Scientist: The target is a hydroxymyristoyl-ACP dehydratase from Saprospiraceae: MLKDDFFFITHFLQKESNILLFEIKLNKDHEIFDGHFPDFPIVPGVFTLQMIKELTEYHLNLSMNVISINKLKFLTPINPNEHINLQVEINYTFSESEVYINTASIFSGQITFFKLNKAVYKY

The starting design is a 66-residue minibinder: ENDSLEIEDSNGGILKIIFFEDGSYKIEITPNASKSLSKFASEVEKGNFSKKKTLEKLLEYLPDIQ

Predicted complex (target, then binder):
Amino acid sequence: MLKDDFFFITHFLQKESNILLFEIKLNKDHEIFDGHFPDFPIVPGVFTLQMIKELTEYHLNLSMNVISINKLKFLTPINPNEHINLQVEINYTFSESEVYINTASIFSGQITFFKLNKAVYKY
Amino acid sequence: ENDSLEIEDSNGGILKIIFFEDGSYKIEITPNASKSLSKFASEVEKGNFSKKKTLEKLLEYLPDIQ
């Protein structure tokens, strides 16, 4: 679990009924950066996907597991020494047993680091 | 519509895997794809992965894809 260890929620806004905007702060002293990479910390790609999952679980107060992913874009590596505060926007829908993330992005101002399209989770 | 998985790396390289209903698949990868993305594509082809297996392996490879 990355929430409250790798990252901390600093602000939350529900922009629309199905659009969430989180502001988060990274833990730049997290042990993962000792190995990834010495002197040049980069958020592992799996952590970007995991953060989106955990933020969605937190908002919905449920636990869910990925069952499909349509598209991943790793646009710019995230160095916490350069960008410690990030915005995460999540557009989702919800059914009886599934959560659909239509789009999600991780960005800071005009820089987009990661995009996710059409992911499905089961709870 | 066909089921697909697409991954773009920070070089602008693209891996796309199209899964057909008969169990076959098509793999497309651009010349500028990173070594990590190319390695993942090679593993899918070598192992003849199903969609479910491809997703499982993707999650194992994501730490290396930037």

How does it sit?

Colleague: Its first strand pairs with the target's strand through backbone hydrogen bonds to Asn70, Leu72 and Phe74. Its second helix and the following loop cover a hydrophobic patch including target Val46, Ile69, Leu72 and Phe74. All structures and binding effects here are computed, not measured.

Scientist: What affinity change is expected from mutating binder leucine 55 to isoleucine?

Colleague: A predicted increase, so this becomes the parent sequence. Leu55, in the second helix, lies against target Ile67 and Ile69, while Ile55 keeps only Ile69. The contacts don't explain the gain.

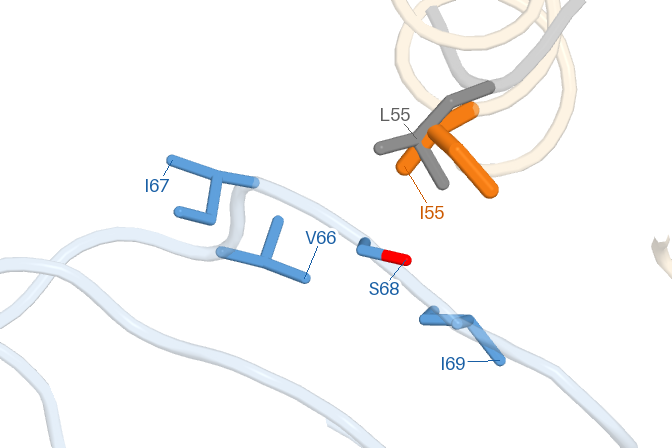
Leucine 55 to isoleucine near target Ile67 and Ile69, with the old side chain gray, the new one orange and target residues blue. Each close-up shows one of several predicted models, with close polar atoms joined by dashes; only those that persist from model to model count as bonds in the text.

Scientist: Do tyrosine 25 to leucine and glutamine 66 to asparagine leave binding unchanged?

Colleague: No, predicted binding goes up, and both are kept. Position 25, in the third strand, makes no lasting target contact, while the binder's last residue shifts from target Ile42 to Pro77. Some contacts elsewhere disappear, including binder Ile7 against target Leu72, so the cause is unclear.

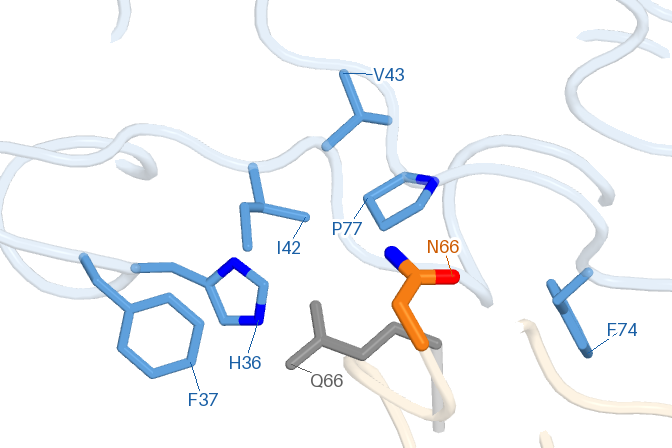
Glutamine 66 to asparagine, with target Ile42 and Pro77.

Scientist: Would glutamate 6 to leucine give me a better binder?

Colleague: No, an equivalent one by prediction, so Glu6 stays. Leucine preserves the strand pairing and the contact with target Lys71 but loses the salt bridge to it, which seems dispensable here.

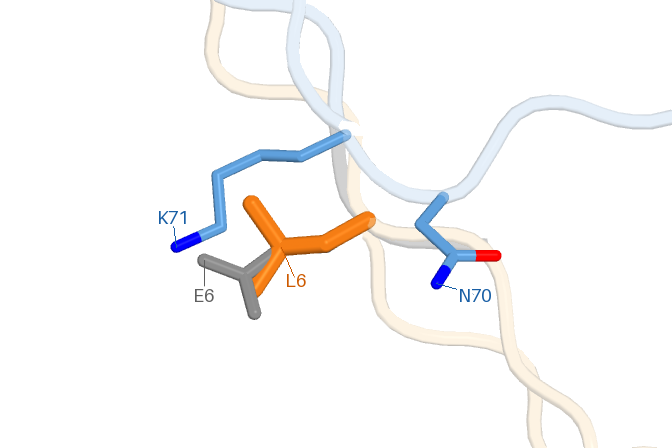
Glutamate 6 to leucine, with target Asn70 and Lys71.

Scientist: What is expected from leucine 5 to glutamine, leucine 58 to phenylalanine, aspartate 64 to valine and isoleucine 65 to methionine?

Colleague: A large predicted drop in affinity, with no reliable placement of the binder. In the parent sequence, Leu5, Leu58 and Ile65 meet target Ile69, Leu72 and Phe74 respectively, while Asp64 skims target His36 and Phe37. Disturbing several hydrophobic contacts together may be too much.

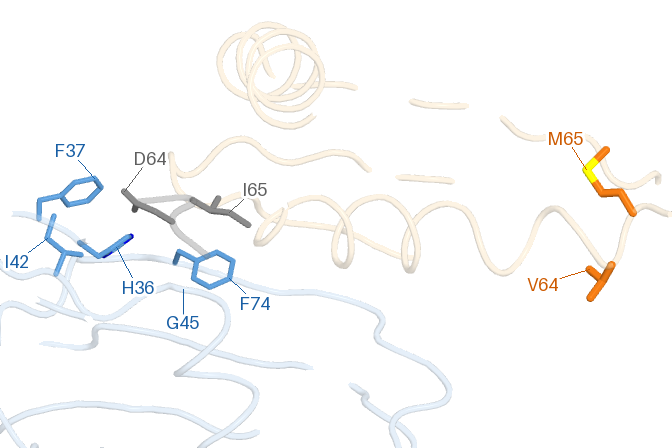
Aspartate 64 to valine and isoleucine 65 to methionine, overlaid on the earlier pose near target His36, Phe37 and Phe74.

Scientist: Is binding unchanged by glutamate 1 to methionine, serine 4 to isoleucine, lysine 39 to glutamate and leucine 59 to phenylalanine?

Colleague: No, modelled binding rises, and all four join the parent sequence. Positions 1 and 39 make no lasting target contact, and position 4 only grazes the target. In the second helix, Leu59 reaches target Val46, whereas Phe59 also reaches Leu49 and Val66. The ring plausibly fills this hydrophobic patch better, though its effect isn't isolated.

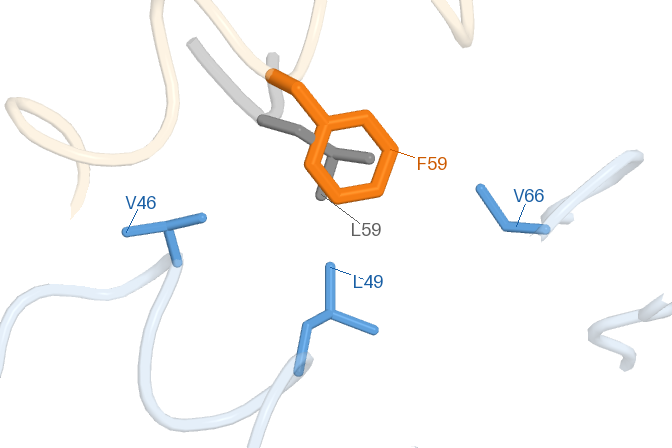
Leucine 59 to phenylalanine, with target Val46, Leu49 and Val66.

Scientist: Would ordering proline 63 to asparagine get me a better binder?

Colleague: No, a worse one is predicted. Pro63 rests on target Val46, and its backbone hydrogen-bonds to target His36. Asn63 loses that bond and hardly reaches Val46, while binder Ile65 leaves target Phe74. Proline's rigid, nonpolar ring may hold this end of the helix in place.

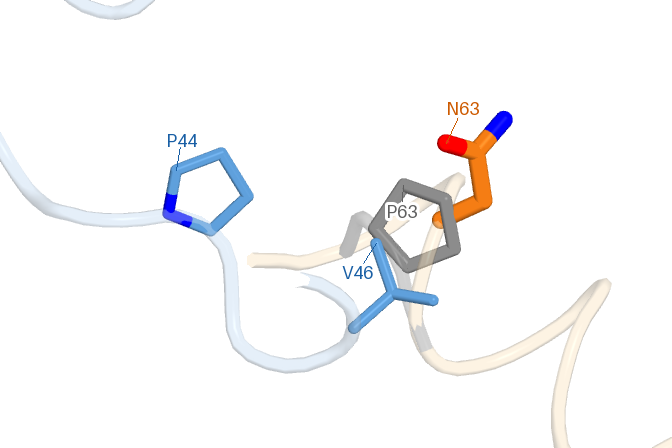
Proline 63 to asparagine, with target Pro44 and Val46.

Scientist: How should affinity change with isoleucine 7 to leucine and leucine 58 to isoleucine?

Colleague: It is predicted to fall sharply. Ile7 spans target Leu72 and Phe74, but Leu7 holds only Leu72. Position 58 stays marginal, and binder Phe59 and Leu62 lose hydrophobic contacts. Both swaps preserve size, so shape probably matters.

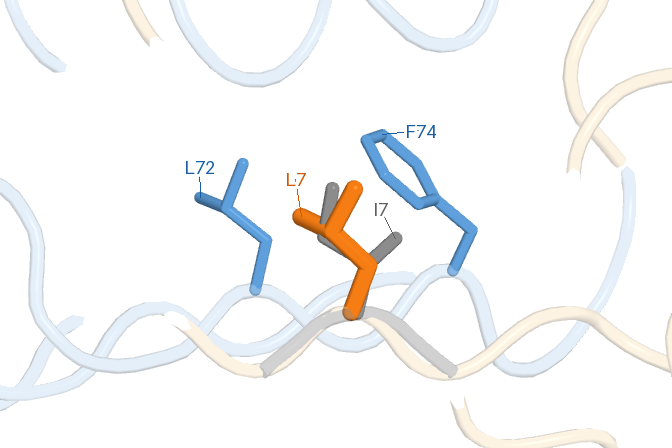
Isoleucine 7 to leucine, with target Leu72 and Phe74.

Scientist: Does binding stay the same with glutamate 6 to phenylalanine, aspartate 9 to serine, leucine 62 to alanine and proline 63 to serine?

Colleague: No, computed binding drops steeply, and the pose becomes uncertain. Glu6's salt bridge is gone, while Asp9 only brushes the target anyway. Leu62 covers target Val46 and Phe74, with Pro63 also on Val46, so shrinking both may uncover that patch. No single mutation can be blamed.

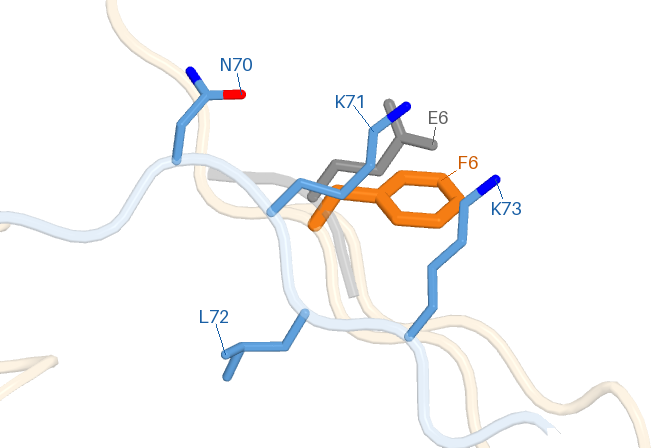
Glutamate 6 to phenylalanine, with target Asn70 through Lys73.

Scientist: Would isoleucine 7 to valine with serine 10 to aspartate make a better binder?

Colleague: No, a much worse one by prediction. Val7 keeps target Phe74 but loses Leu72, and binder Pro63 leaves target Val46. In the loop, Asp10 retains serine's backbone bond to target Phe74 and contact with Pro77. Valine may be too short, though the added charge could also contribute.

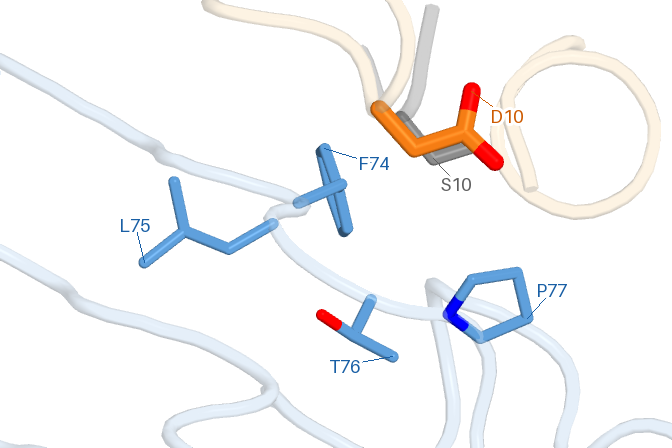
Serine 10 to aspartate, with target Phe74 through Pro77.

Scientist: What is the expected affinity change for serine 10 to isoleucine with phenylalanine 59 to leucine?

Colleague: A predicted decrease. Ile10 adds contacts with target Leu75 and Thr76, but Leu59 only skims target Val46, Leu49 and Val66. That supports a role for the ring at 59 without proving it.

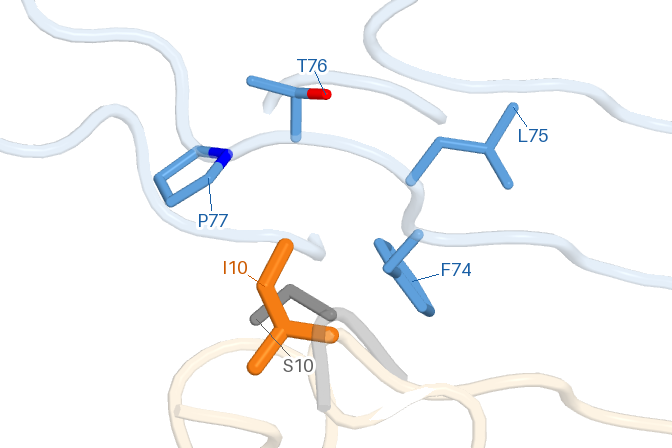
Serine 10 to isoleucine, with target Leu75, Thr76 and Pro77.

Scientist: Does isoleucine 4 to glycine leave binding unchanged?

Colleague: No, predicted binding goes down. Both residues only graze target Ile69 and Asn70, so the contacts say little. Glycine's flexibility may loosen the pairing strand.

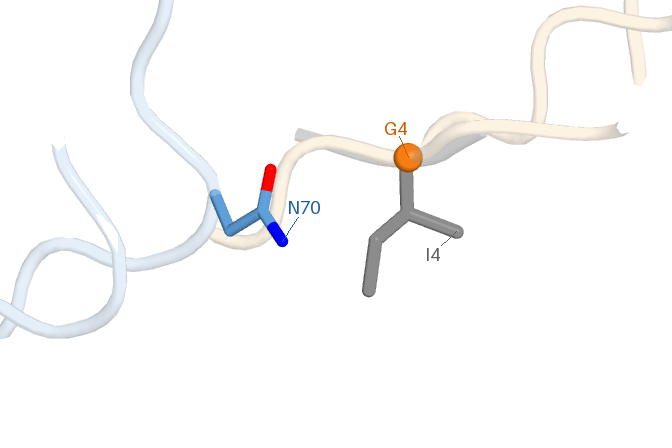
Isoleucine 4 to glycine, with target Asn70.

Scientist: Would I get a better binder from leucine 5 to tyrosine, glutamate 6 to leucine, isoleucine 55 to valine and proline 63 to isoleucine?

Colleague: No, the prediction is far worse, with no dependable pose. Leu5 and Ile55 share target Ile69, and resizing both could spoil that fit. The design also gives up Glu6's salt bridge and Pro63's ring against target Val46, so the causes can't be separated.

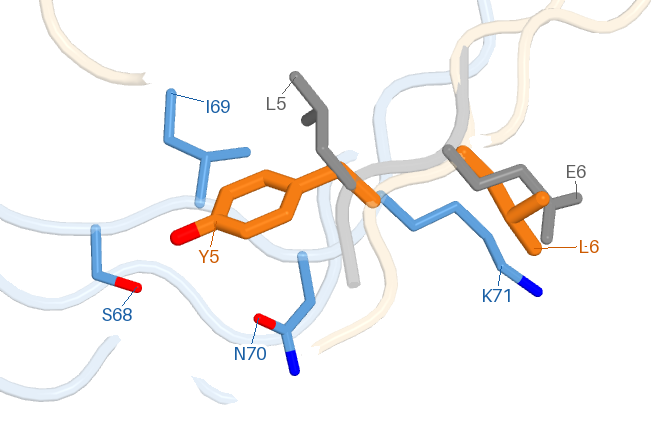
Glutamate 6 to leucine and leucine 5 to tyrosine, overlaid on the earlier pose near target Ile69 and Lys71.

Scientist: What should I expect from glutamate 6, glutamate 8 and isoleucine 55 each to tryptophan, plus leucine 62 to phenylalanine?

Colleague: A large loss of predicted affinity, and the binder can't be placed with confidence. The glutamates lie along target Lys71 and Lys73, while Ile55 and Leu62 meet the hydrophobic patch. So many bulky rings may crowd the interface.

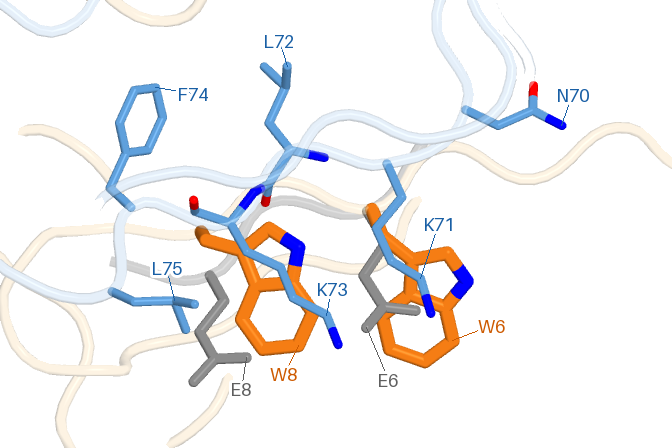
Glutamates 6 and 8 to tryptophan, overlaid on the earlier pose near target Lys71 and Lys73.

Scientist: Is binding unchanged by isoleucine 65 to methionine alone?

Colleague: No, modelled binding weakens. Ile65 leans on target Phe74 from the final loop, whereas Met65 makes no lasting contact. A compact, branched side chain probably stays seated better than a flexible one.

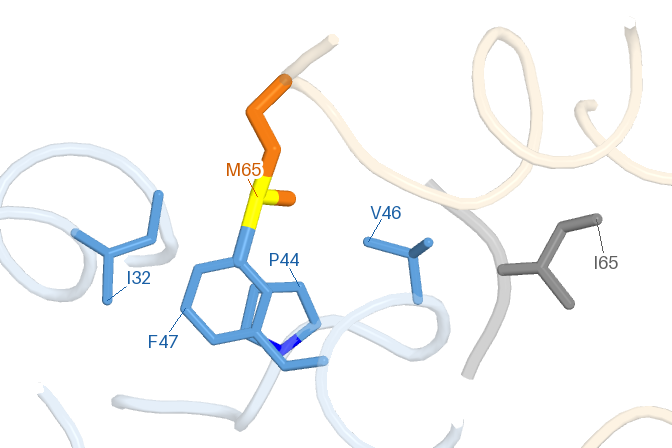
Isoleucine 65 to methionine, with the old binder overlaid on the new pose near target Pro44, Val46 and Phe47.

Scientist: Would isoleucine 4 to valine with glutamate 6 to arginine give me a better binder?

Colleague: No, a far worse one is predicted. Position 4 remains peripheral, but Arg6 replaces the salt bridge with a positive charge near target Lys71 and Lys73. Binder Lys51 also loses its hydrogen bond to target Asn70. Repulsion is the likely problem, since uncharged leucine was tolerated at 6.

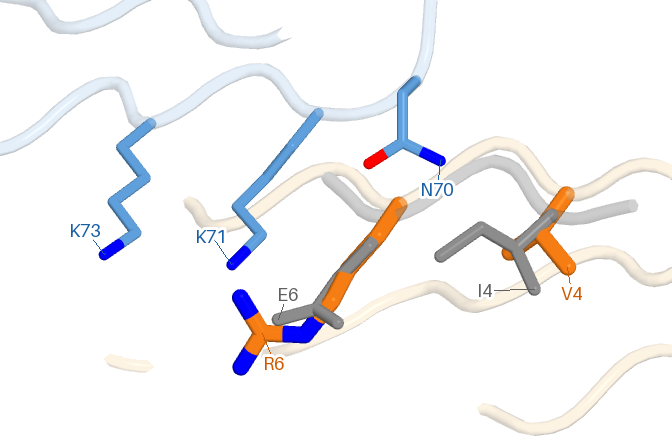
Glutamate 6 to arginine and isoleucine 4 to valine, with target Asn70, Lys71 and Lys73.

Scientist: What affinity change is expected for aspartate 3 to valine?

Colleague: A computed decrease. Asp3, at the start of the strand, lightly touches target Asn70, and Val3 loses that touch. So faint a contact hardly explains the result.

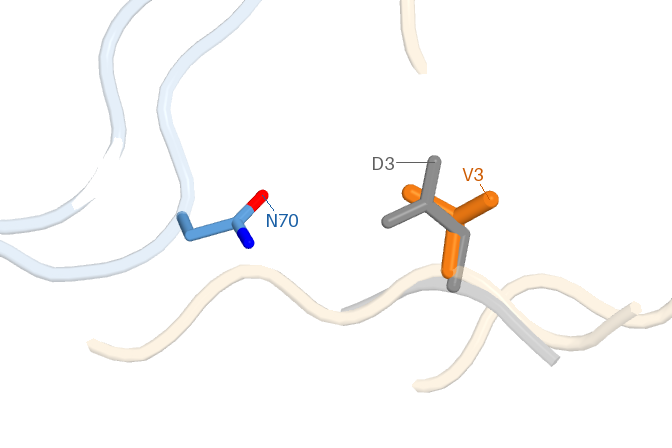
Aspartate 3 to valine, with target Asn70.

Scientist: Do glutamate 6 to leucine and isoleucine 65 to phenylalanine leave binding unchanged?

Colleague: No, predicted binding falls a long way. Leu6 again loses the salt bridge. Phe65 still meets target Phe74, but binder Leu62 and Pro63 leave target Val46, and the His36 bond goes. The larger ring may displace the helix end, although Leu6 was neutral only in an earlier parent sequence.

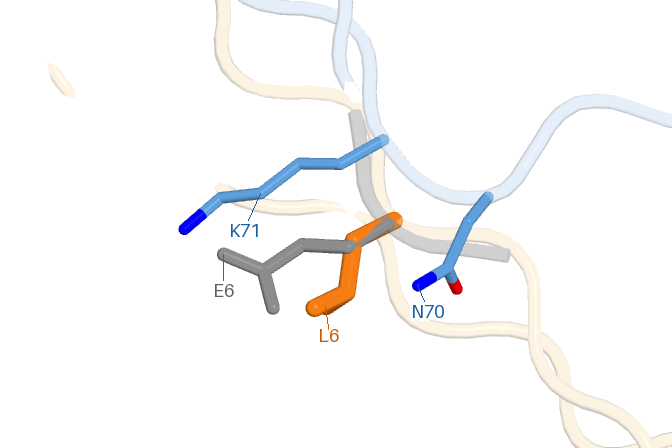
Glutamate 6 to leucine, with target Asn70 and Lys71.

Scientist: Would ordering asparagine 2 to aspartate with aspartate 64 to tyrosine give me a better binder?

Colleague: Yes, a better one by prediction, and both are kept. Neither position holds a target contact before or after, and binder Pro63 loses its bond to target His36. The contacts leave this gain unexplained.

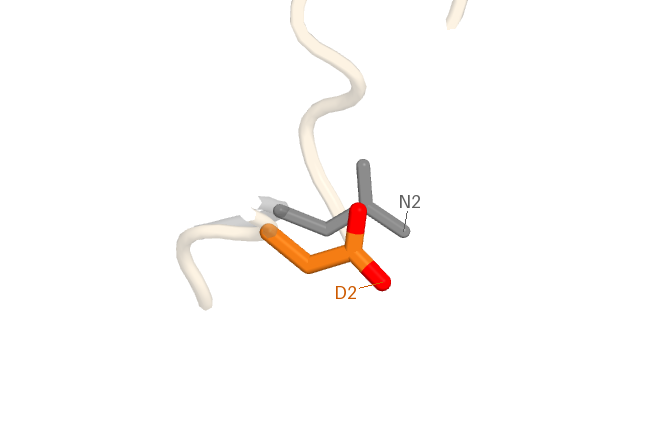
Asparagine 2 to aspartate, with no target residue close enough to draw.

Scientist: Which design is best overall?

Colleague: That one, carrying Met1, Asp2, Ile4, Leu25, Glu39, Ile55, Phe59, Tyr64 and Asn66. Its interface is modelled with confidence, and its predicted binding is far better than the starting design's.

Its sequence is: MDDILEIEDSNGGILKIIFFEDGSLKIEITPNASKSLSEFASEVEKGNFSKKKTIEKLFEYLPYIN

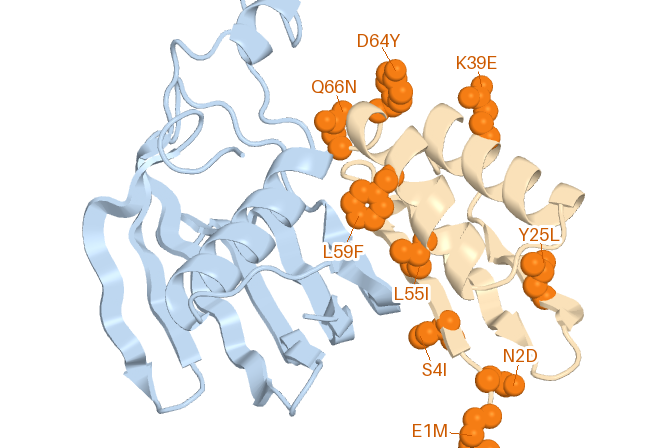
The final complex, with the target pale blue, the binder pale orange and side chains that differ from the start as orange spheres.

Scientist: So what does this target want from a binder?

Colleague: The predictions favor a strand whose backbone, at binder positions 6, 8 and 10, pairs with target Asn70, Leu72 and Phe74. Glutamates suit the face beside the target's lysines, though leucine can serve at 6. On the other face, Ile7 spans target Leu72 and Phe74.

Closely fitted hydrophobic side chains carry the rest: Leu5 and Ile55 on target Ile69, Phe59 on Leu49 and Val66, Leu62 and Pro63 on Val46, and Leu62 and Ile65 on Phe74. Binder Lys51 adds hydrogen bonds around target Ser68 and Asn70.

The predictions argue against valine at 3, glycine at 4, asparagine at 63 and methionine at 65. With less certainty, because the mutations came in groups, they also disfavor positive charge at 6, reshaping Ile7, shrinking Phe59 or Leu62, and adding several bulky rings at once.